A phenylalanine on a surface loop marked the centre of this site on the target, a clan AA aspartic protease from Sulfolobaceae. In the starting model, a nanobody surrounded its ring with framework and CDR3 side chains. The binding effects described here, like the structures, were calculated and would need testing in the laboratory.

Target sequence: MNLDLEVEGVTVKFKIDSGFDGECLVSYDIFRSLPGEELEGPPVRLSDGNMYATMMKMVKIKFLGKEIYAICIANSFINKNLIGEKLLERLQIILDYKNLQVKDP

Starting nanobody: QVQLQESGGGLVQPGGSLRLSCIASGRTSSIYAMGWFRQVPGKERTFVSGIYWDTGDTYYVNSVKGRFTISRDRAKNTVYLQMNSLKPEDTAVYYCAARLSGEGKIYWGQGTQVTVSS

The two are predicted to dock like this:
């Protein structure tokens, strides 16, 4: 299942991956274009059976008119854009709130 | 496609050094990153170090920082891993890895054994 999110003003197509234990993972090309200082991130295990060291940035995500801050991680060998359950839960709260507003025009 | 050939593994004592090399052949003009992973039998393969091919930016897992140095020679399509201050926990099969621009697949070498033992 895919979800488009605006990350620091750029639309990125993400896969939702419940096995990813984090918020956001992006390809390195996207990561290097993001503003902010590159910091050491946590290790991550992906479905390919490998463990990766990561780097991270705090980024602004815009979803349904709301702005939130999230941690996006990257590694040069990963060419994927993933949303983990931690961020998905935060986005679901925004969606639920917006749906209540739409139902009451 | 790209093919990868490692060399430089062996047996060393704790505190010793080794230098691994990996030569890439095939569609080398598309190389985006090269680097090293390692694997102990019965465990998952883990990232050790990588280098972005055009910029030369380097990147390491914490357990090897200050001890291992990755470098590249773009003309020879070769990546190196200088491993200093080796510890028994560095014992593993070391795999060369490459990622090509526009691909999600990681290309792997056959692996070279590094054994750190008294």
């Amino acid at each position: 299942m895919n979800l488009d999110l605006e990350v620091e003003g750029v639309t990125v197509k993400f896969k939702i991956d419940s096995g990813f234990d984090g918020e956001c993972l992006v390809s390195y090309d996207i990561f290097r274009s993001l503003p902010g200082e590159e910091l050491e991130g946590p290790p991550v295990r992906l479905s390919d059976g490998n463990m990766y060291a990561t780097m991270m940035k705090m980024v602004k995500i815009k979803f349904l008119g709301k702005e939130i801050y999230a941690i996006c991680i990257a590694n040069s060998f990963i060419n994927k854009n993933l949303i983990g359950e931690k961020l998905l839960e935060r986005l679901q709260i925004i969606l639920d709130y917006k749906n209540l507003q739409v139902k009451d025009p | 496609q790209v093919q990868l050939q490692e060399s430089g593994g062996g047996l060393v004592q704790p505190g010793g050094s080794l230098r691994l090399s990996c030569i890439a052949s095939g569609r080398t003009s598309s190389i985006y990153a090269m680097g090293w992973f390692r694997q102990v039998p019965g465990k998952e393969r883990t990232f050790v170090s990588g280098i972005y091919w055009d910029t030369g930016d380097t990147y390491y897992v914490n357990s090897v920082k200050g001890r291992f140095t990755i470098s590249r020679d773009r003309a020879k399509n070769t990546v190196y891993l200088q491993m200093n201050s080796l510890k028994p926990e560095d014992t593993a099969v070391y795999y060369c890895a490459a990622r090509l621009s526009g691909e999600g697949k990681i290309y792997w070498g056959q692996g070279t054994q590094v054994t750190v033992s008294s």

Numbering runs sequentially along each chain, without an antibody scheme. The phenylalanine was target Phe77, in a loop spanning Asn75 to Asn79. Nearby, the nanobody framework paired its backbone with target strand residue Met51, while CDR1 and CDR2 reached a helix bearing Tyr28 and Asp29. Every substitution was made in the binder, on the best design so far.

The first design combined Ala98Val+Lys105Thr in CDR3. Ala98 had only grazed target Phe77, and Lys105 had no lasting contact with the target. The pair came out ahead in the prediction and was carried forward. Val98 still only grazed the ring and Thr105 made no lasting contact, so the contacts did not explain the gain. Both new residues are β-branched and may have steadied the loop, but neither could be credited alone.

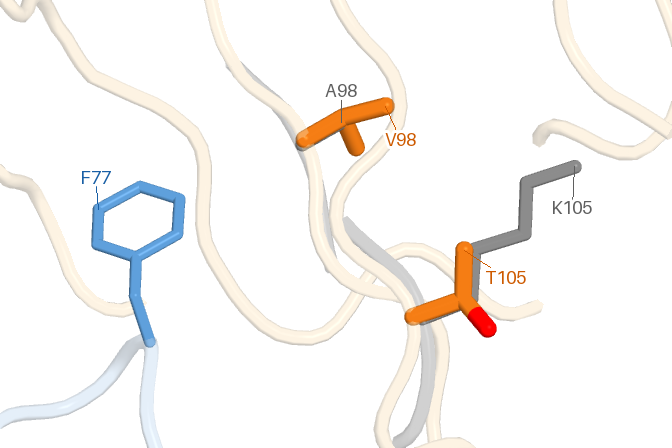
Ala98Val+Lys105Thr near target Phe77, with old side chains in gray, new ones in orange and target residues in blue. In every panel, a dashed line is a polar contact in that particular model; the text counts only contacts that most of the models share.

Arg99Ile replaced a CDR3 side chain that lay against target Phe77 and Asn79. Predicted binding was much weaker, and no reliable binding mode emerged. A short, branched hydrocarbon probably could not follow the target loop as the long, polar-tipped arginine had.

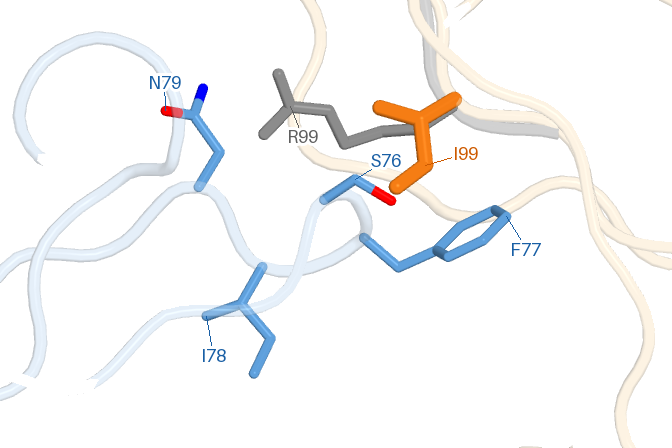
Arg99Ile, laid onto the earlier design's pose, beside target Ser76, Phe77, Ile78 and Asn79.

Gly104Ser added a side chain where CDR3 had just brushed target Asn79. The modelled interface improved, and the substitution was kept. Ser104 formed a hydrogen bond to the backbone of Asn79. Closer contact with that residue, perhaps with a less flexible CDR3, was the likely benefit.

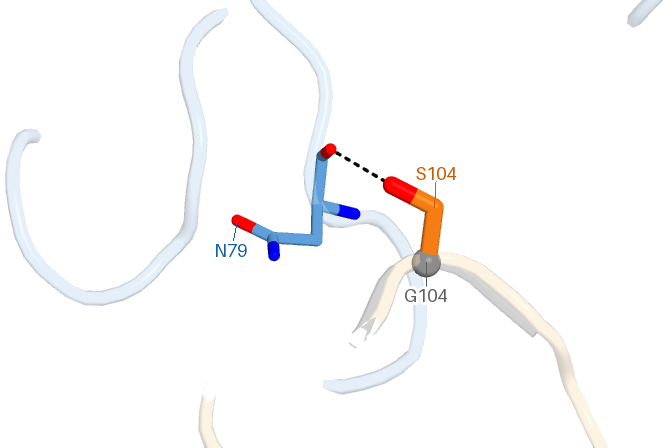
Gly104Ser beside target Asn79.

Gly35Asn altered a CDR1 position in marginal contact with target Phe77. The result was a large predicted loss, with no dependable placement of the nanobody. The glycine may have supplied space for the ring, which an amide side chain would crowd.

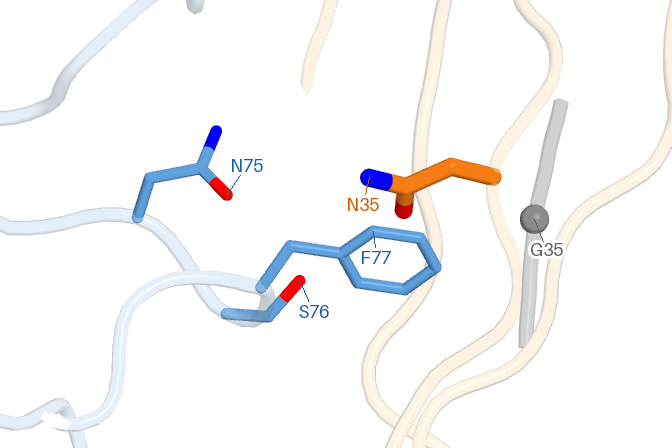
Gly35Asn with target Asn75, Ser76 and Phe77.

Tyr59Arg changed a CDR2 residue that rested on target Ala53, Thr54 and Met55 and hydrogen-bonded to the Thr54 backbone. Predicted binding was about the same, so the tyrosine stayed. Arg59 kept only Met55 of those partners, but made a hydrogen bond to target Tyr28 and a salt bridge with Glu38. The new polar contacts apparently offset what was given up.

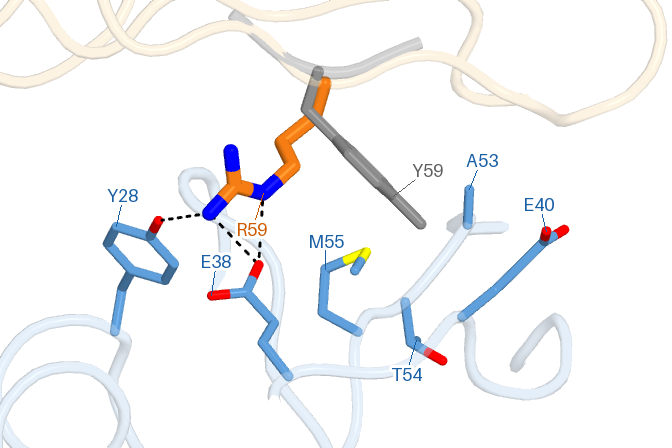
Tyr59Arg among target Tyr28, Glu38, Glu40, Ala53, Thr54 and Met55.

Gly35Phe put an aromatic ring in place of the glycine that skimmed target Phe77. This design fell far behind in the prediction and gave no trustworthy complex. Aromatic rings often pack well together, but there seemed to be no room for another here.

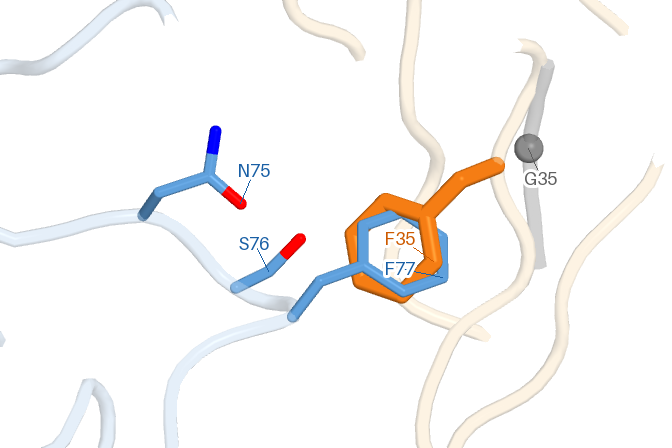
Gly35Phe, superimposed on the earlier design's pose, near target Asn75, Ser76 and Phe77.

Ala97Leu enlarged a CDR3 residue whose methyl group sat against target Phe77. The modelled interface deteriorated sharply. Leu97 still touched the ring, but binder Phe37 lost it and gained target Asn50, while binder Ile106 lost target Tyr52. The extra bulk probably pushed apart a cluster that already fitted closely.

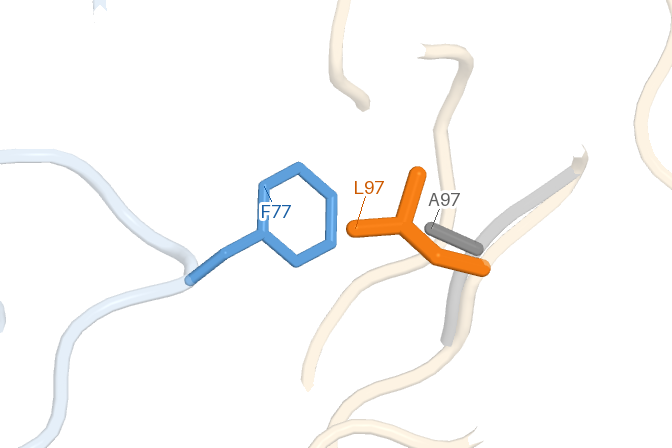
Ala97Leu against target Phe77.

Tyr32His addressed the helix, where binder Tyr32 lay against target Tyr28 and Asp29 and hydrogen-bonded to both the side chain and backbone of Asp29. The variant was a poorer predicted binder. His32 made only glancing contact with target Asp29 and Ser76, suggesting that the smaller ring lacked the reach of the tyrosine hydroxyl.

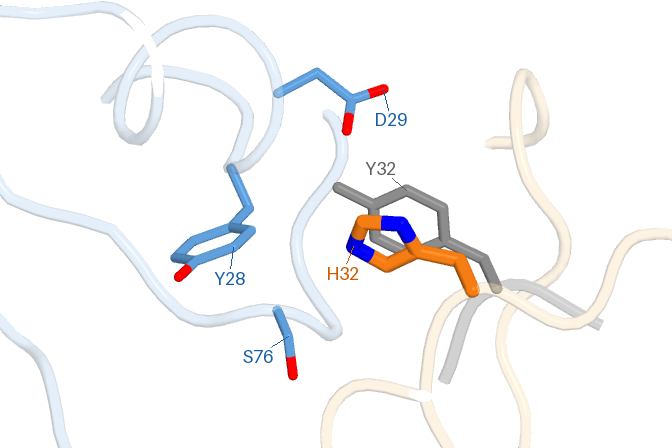
Tyr32His with target Tyr28, Asp29 and Ser76.

Glu103Gln removed the charge from a CDR3 residue that hydrogen-bonded to target Asn79 through its own backbone. The prediction hardly moved, and the substitution was not adopted. Gln103 retained the bond, as expected for a main-chain contact, and binder Glu44 gained packing against target Arg45. The charge at position 103 seemed to matter little.

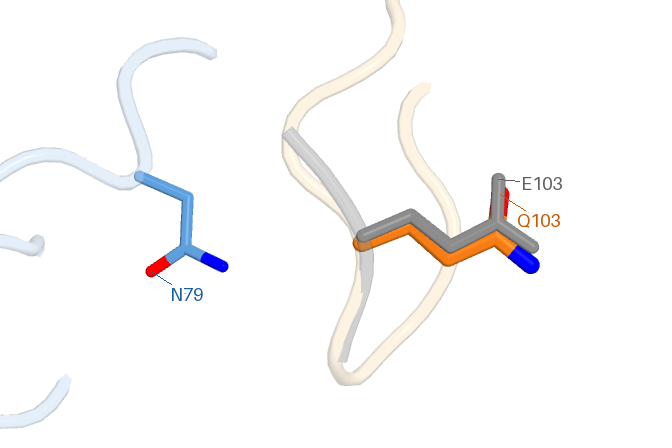
Glu103Gln beside target Asn79.

Arg99Phe exchanged the arginine, which now hydrogen-bonded to the backbone of target Ser76 as well as lining Phe77 and Asn79, for a flat hydrophobic ring. Predicted binding was weaker. The nanobody docked differently, with Phe99 against target Leu39, Met56 and Met58. Without the arginine's reach and hydrogen bond, the original arrangement was probably harder to maintain.

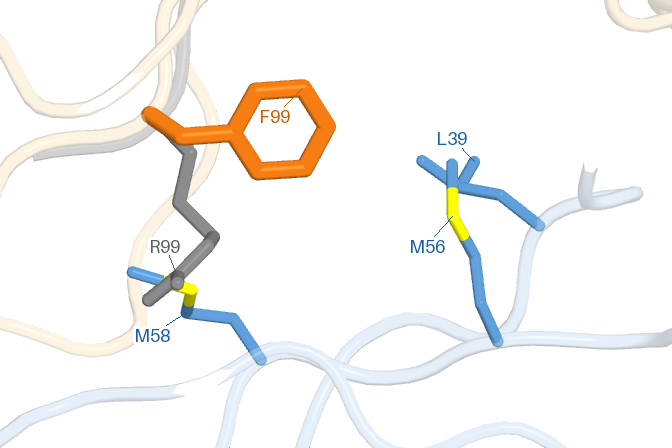
Arg99Phe with target Leu39, Met56 and Met58, the old binder laid onto the new pose.

Arg99Gly removed the same side chain altogether from its place along target Ser76, Phe77 and Asn79. A large predicted loss followed. Gly99 scarcely reached Phe77, binder Ser104 lost its bond to Asn79, and binder Tyr32 lost its packing on Tyr28 and a bond to Asp29. Binder Tyr52 gained a bond to Asp29, evidently too little to compensate. The arginine appeared to help position its neighbours as well as making its own contacts.

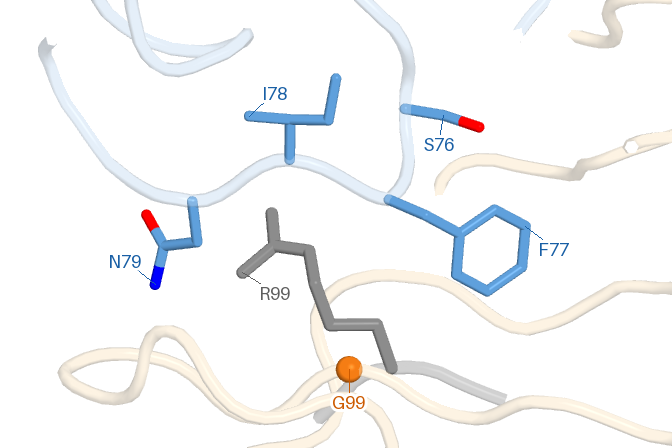
Arg99Gly beside target Ser76, Phe77, Ile78 and Asn79.

Ser104Lys replaced the serine bonded to the backbone of target Asn79. The two designs were about level in the prediction, and serine remained. Lys104 lay against Asn79 without the hydrogen bond, implying that contact with this residue mattered more than the particular way it was made.

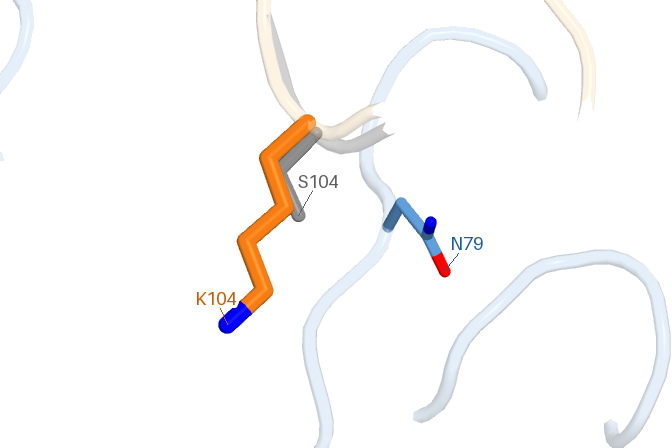
Ser104Lys next to target Asn79.

Tyr59Leu put an aliphatic side chain where the tyrosine covered target Ala53, Thr54 and Met55 and bonded to the Thr54 backbone. This was a better predicted binder and became the best design so far. Leu59 kept the same packing partners, although the hydrogen bond disappeared, as did another between binder Asn62 and target Glu40. A compact hydrophobic group may simply have fitted this largely nonpolar patch more comfortably than tyrosine or arginine.

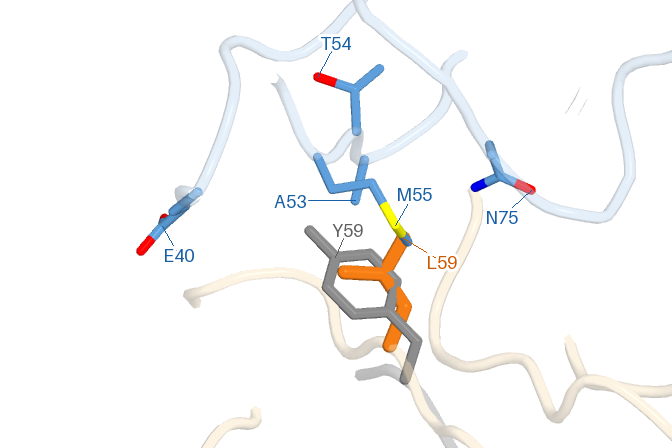
Tyr59Leu with target Glu40, Ala53, Thr54, Met55 and Asn75.

Gly35Lys introduced a long, charged side chain at the glycine bordering target Phe77. Predicted binding was far weaker, and the model found no convincing way to dock the nanobody. With amide, aromatic and basic side chains faring alike, lack of space was the simplest explanation.

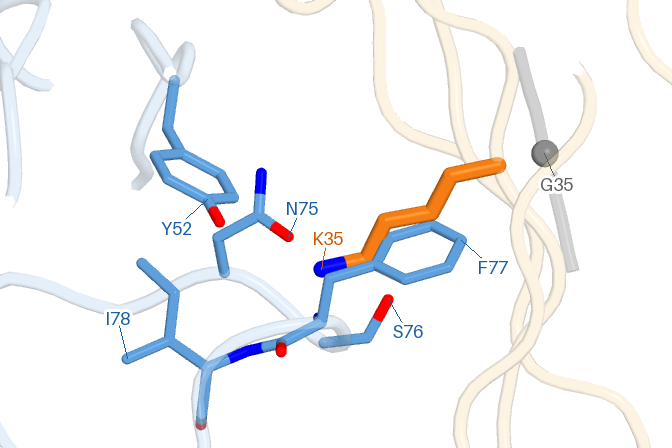
Gly35Lys, placed on the earlier design's pose, near target Tyr52, Asn75, Ser76, Phe77 and Ile78.

Gly102Ser+Ile106Tyr changed a CDR3 glycine that brushed target Asn79 and an isoleucine nestled against target Tyr52 and Phe77. The pair came out far behind in the prediction. Ser102 made no persistent contact, while Tyr106 kept both aromatic partners and added hydrogen bonds to target Tyr52 and the Phe77 backbone. Elsewhere, binder Tyr32 lost its bond to the Asp29 backbone, binder Arg45 lost its bond to Asn50, and binder Tyr52 traded packing on Arg32 for Ser76. The local additions may have shifted the whole interface, though neither substitution could be blamed alone.

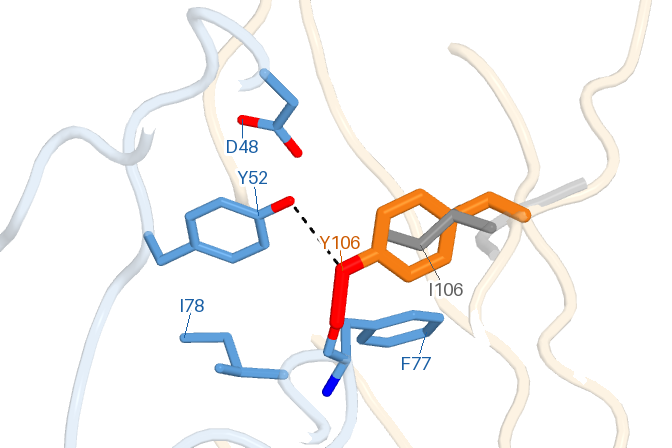
Ile106Tyr with target Asp48, Tyr52, Phe77 and Ile78.

Tyr32His+Tyr52Trp altered both binder tyrosines facing the helix. Tyr32 had engaged target Tyr28 and Asp29, while Tyr52 had lain against target Tyr28 and Arg32 and hydrogen-bonded to the latter. The modelled interface deteriorated. His32 only grazed target Tyr28 and Ser76, and Trp52 contacted Tyr28, Met55 and Ser76 but not Arg32. Binder Leu59 left Ala53 and Thr54 and gained Asn75, and binder Ala33 lost Phe77. Since Tyr32His had already given a predicted loss alone, the tryptophan's own effect remained uncertain.

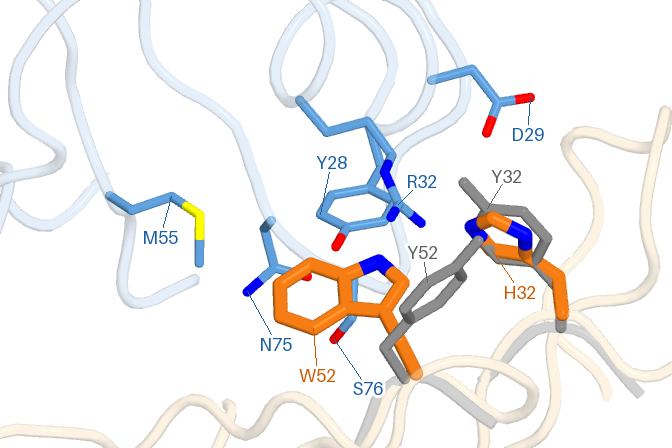
Tyr32His+Tyr52Trp among target Tyr28, Asp29, Arg32, Met55, Asn75 and Ser76.

Asp57Tyr enlarged a CDR2 residue that had little contact beyond a light touch on target Tyr28. It was a much poorer predicted binder. Tyr57 hydrogen-bonded to target Glu38 and leaned on Met55, but binder Leu59 lost Ala53 and Thr54. The new ring probably competed with the leucine for the same patch.

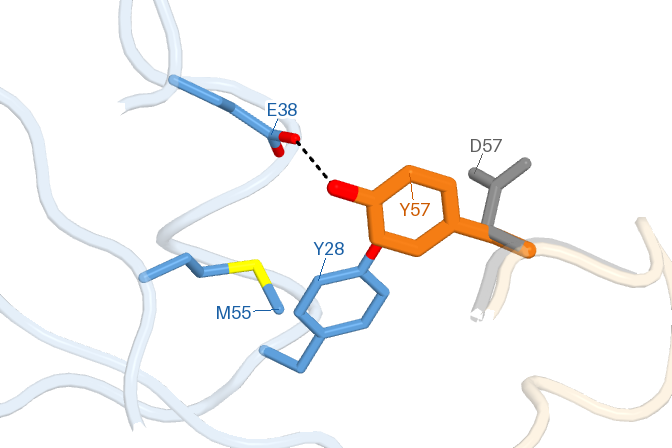
Asp57Tyr with target Tyr28, Glu38 and Met55.

The best design overall carried Tyr59Leu+Ala98Val+Gly104Ser+Lys105Thr. Its predicted binding was far stronger than that of the starting nanobody, and its interface was modelled with confidence.

Final nanobody: QVQLQESGGGLVQPGGSLRLSCIASGRTSSIYAMGWFRQVPGKERTFVSGIYWDTGDTLYVNSVKGRFTISRDRAKNTVYLQMNSLKPEDTAVYYCAVRLSGESTIYWGQGTQVTVSS

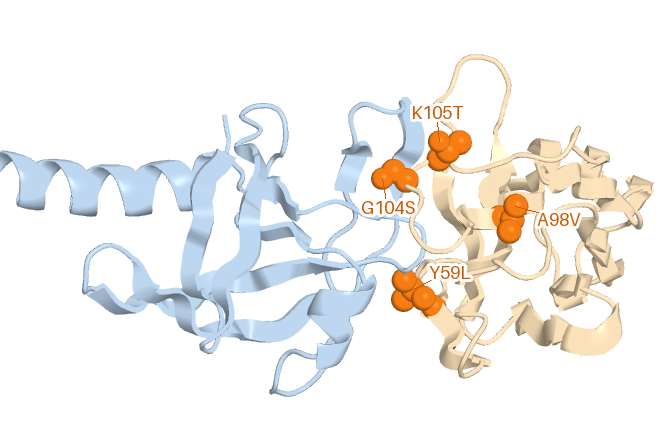
The final complex, with the target in pale blue, the binder in pale orange and side chains that differ from the start as orange spheres.

The predictions favored, above all, a close and uncrowded pocket for target Phe77. Binder Phe37, Phe47 and Ile106 supplied hydrophobic walls that also met target Tyr52, while Gly35 and Ala97 apparently needed to stay small. Arg99 lined the target loop and bonded to its backbone, a role that isoleucine, phenylalanine and glycine did not fill. At target Asn79, serine or lysine served at binder position 104, and position 103 accepted glutamate or glutamine. Val98 and Thr105 were favored as a pair, for reasons the contacts left open.

Around that centre, the models favored Tyr32 for its reach to target Asp29, and compact, hydrophobic Leu59 on target Ala53, Thr54 and Met55. They also retained binder Tyr52 against the helix, the backbone pairing of binder Arg45 and Phe47 with target Met51, and salt bridges from binder Glu44 and Lys65 to target Arg45 and Glu40, although none of these was tested alone. The changes to avoid were added bulk at binder positions 35, 57 and 97, removal of Arg99 or the Tyr32 hydroxyl-bearing ring, and new hydrogen bonds gained at the expense of contacts elsewhere.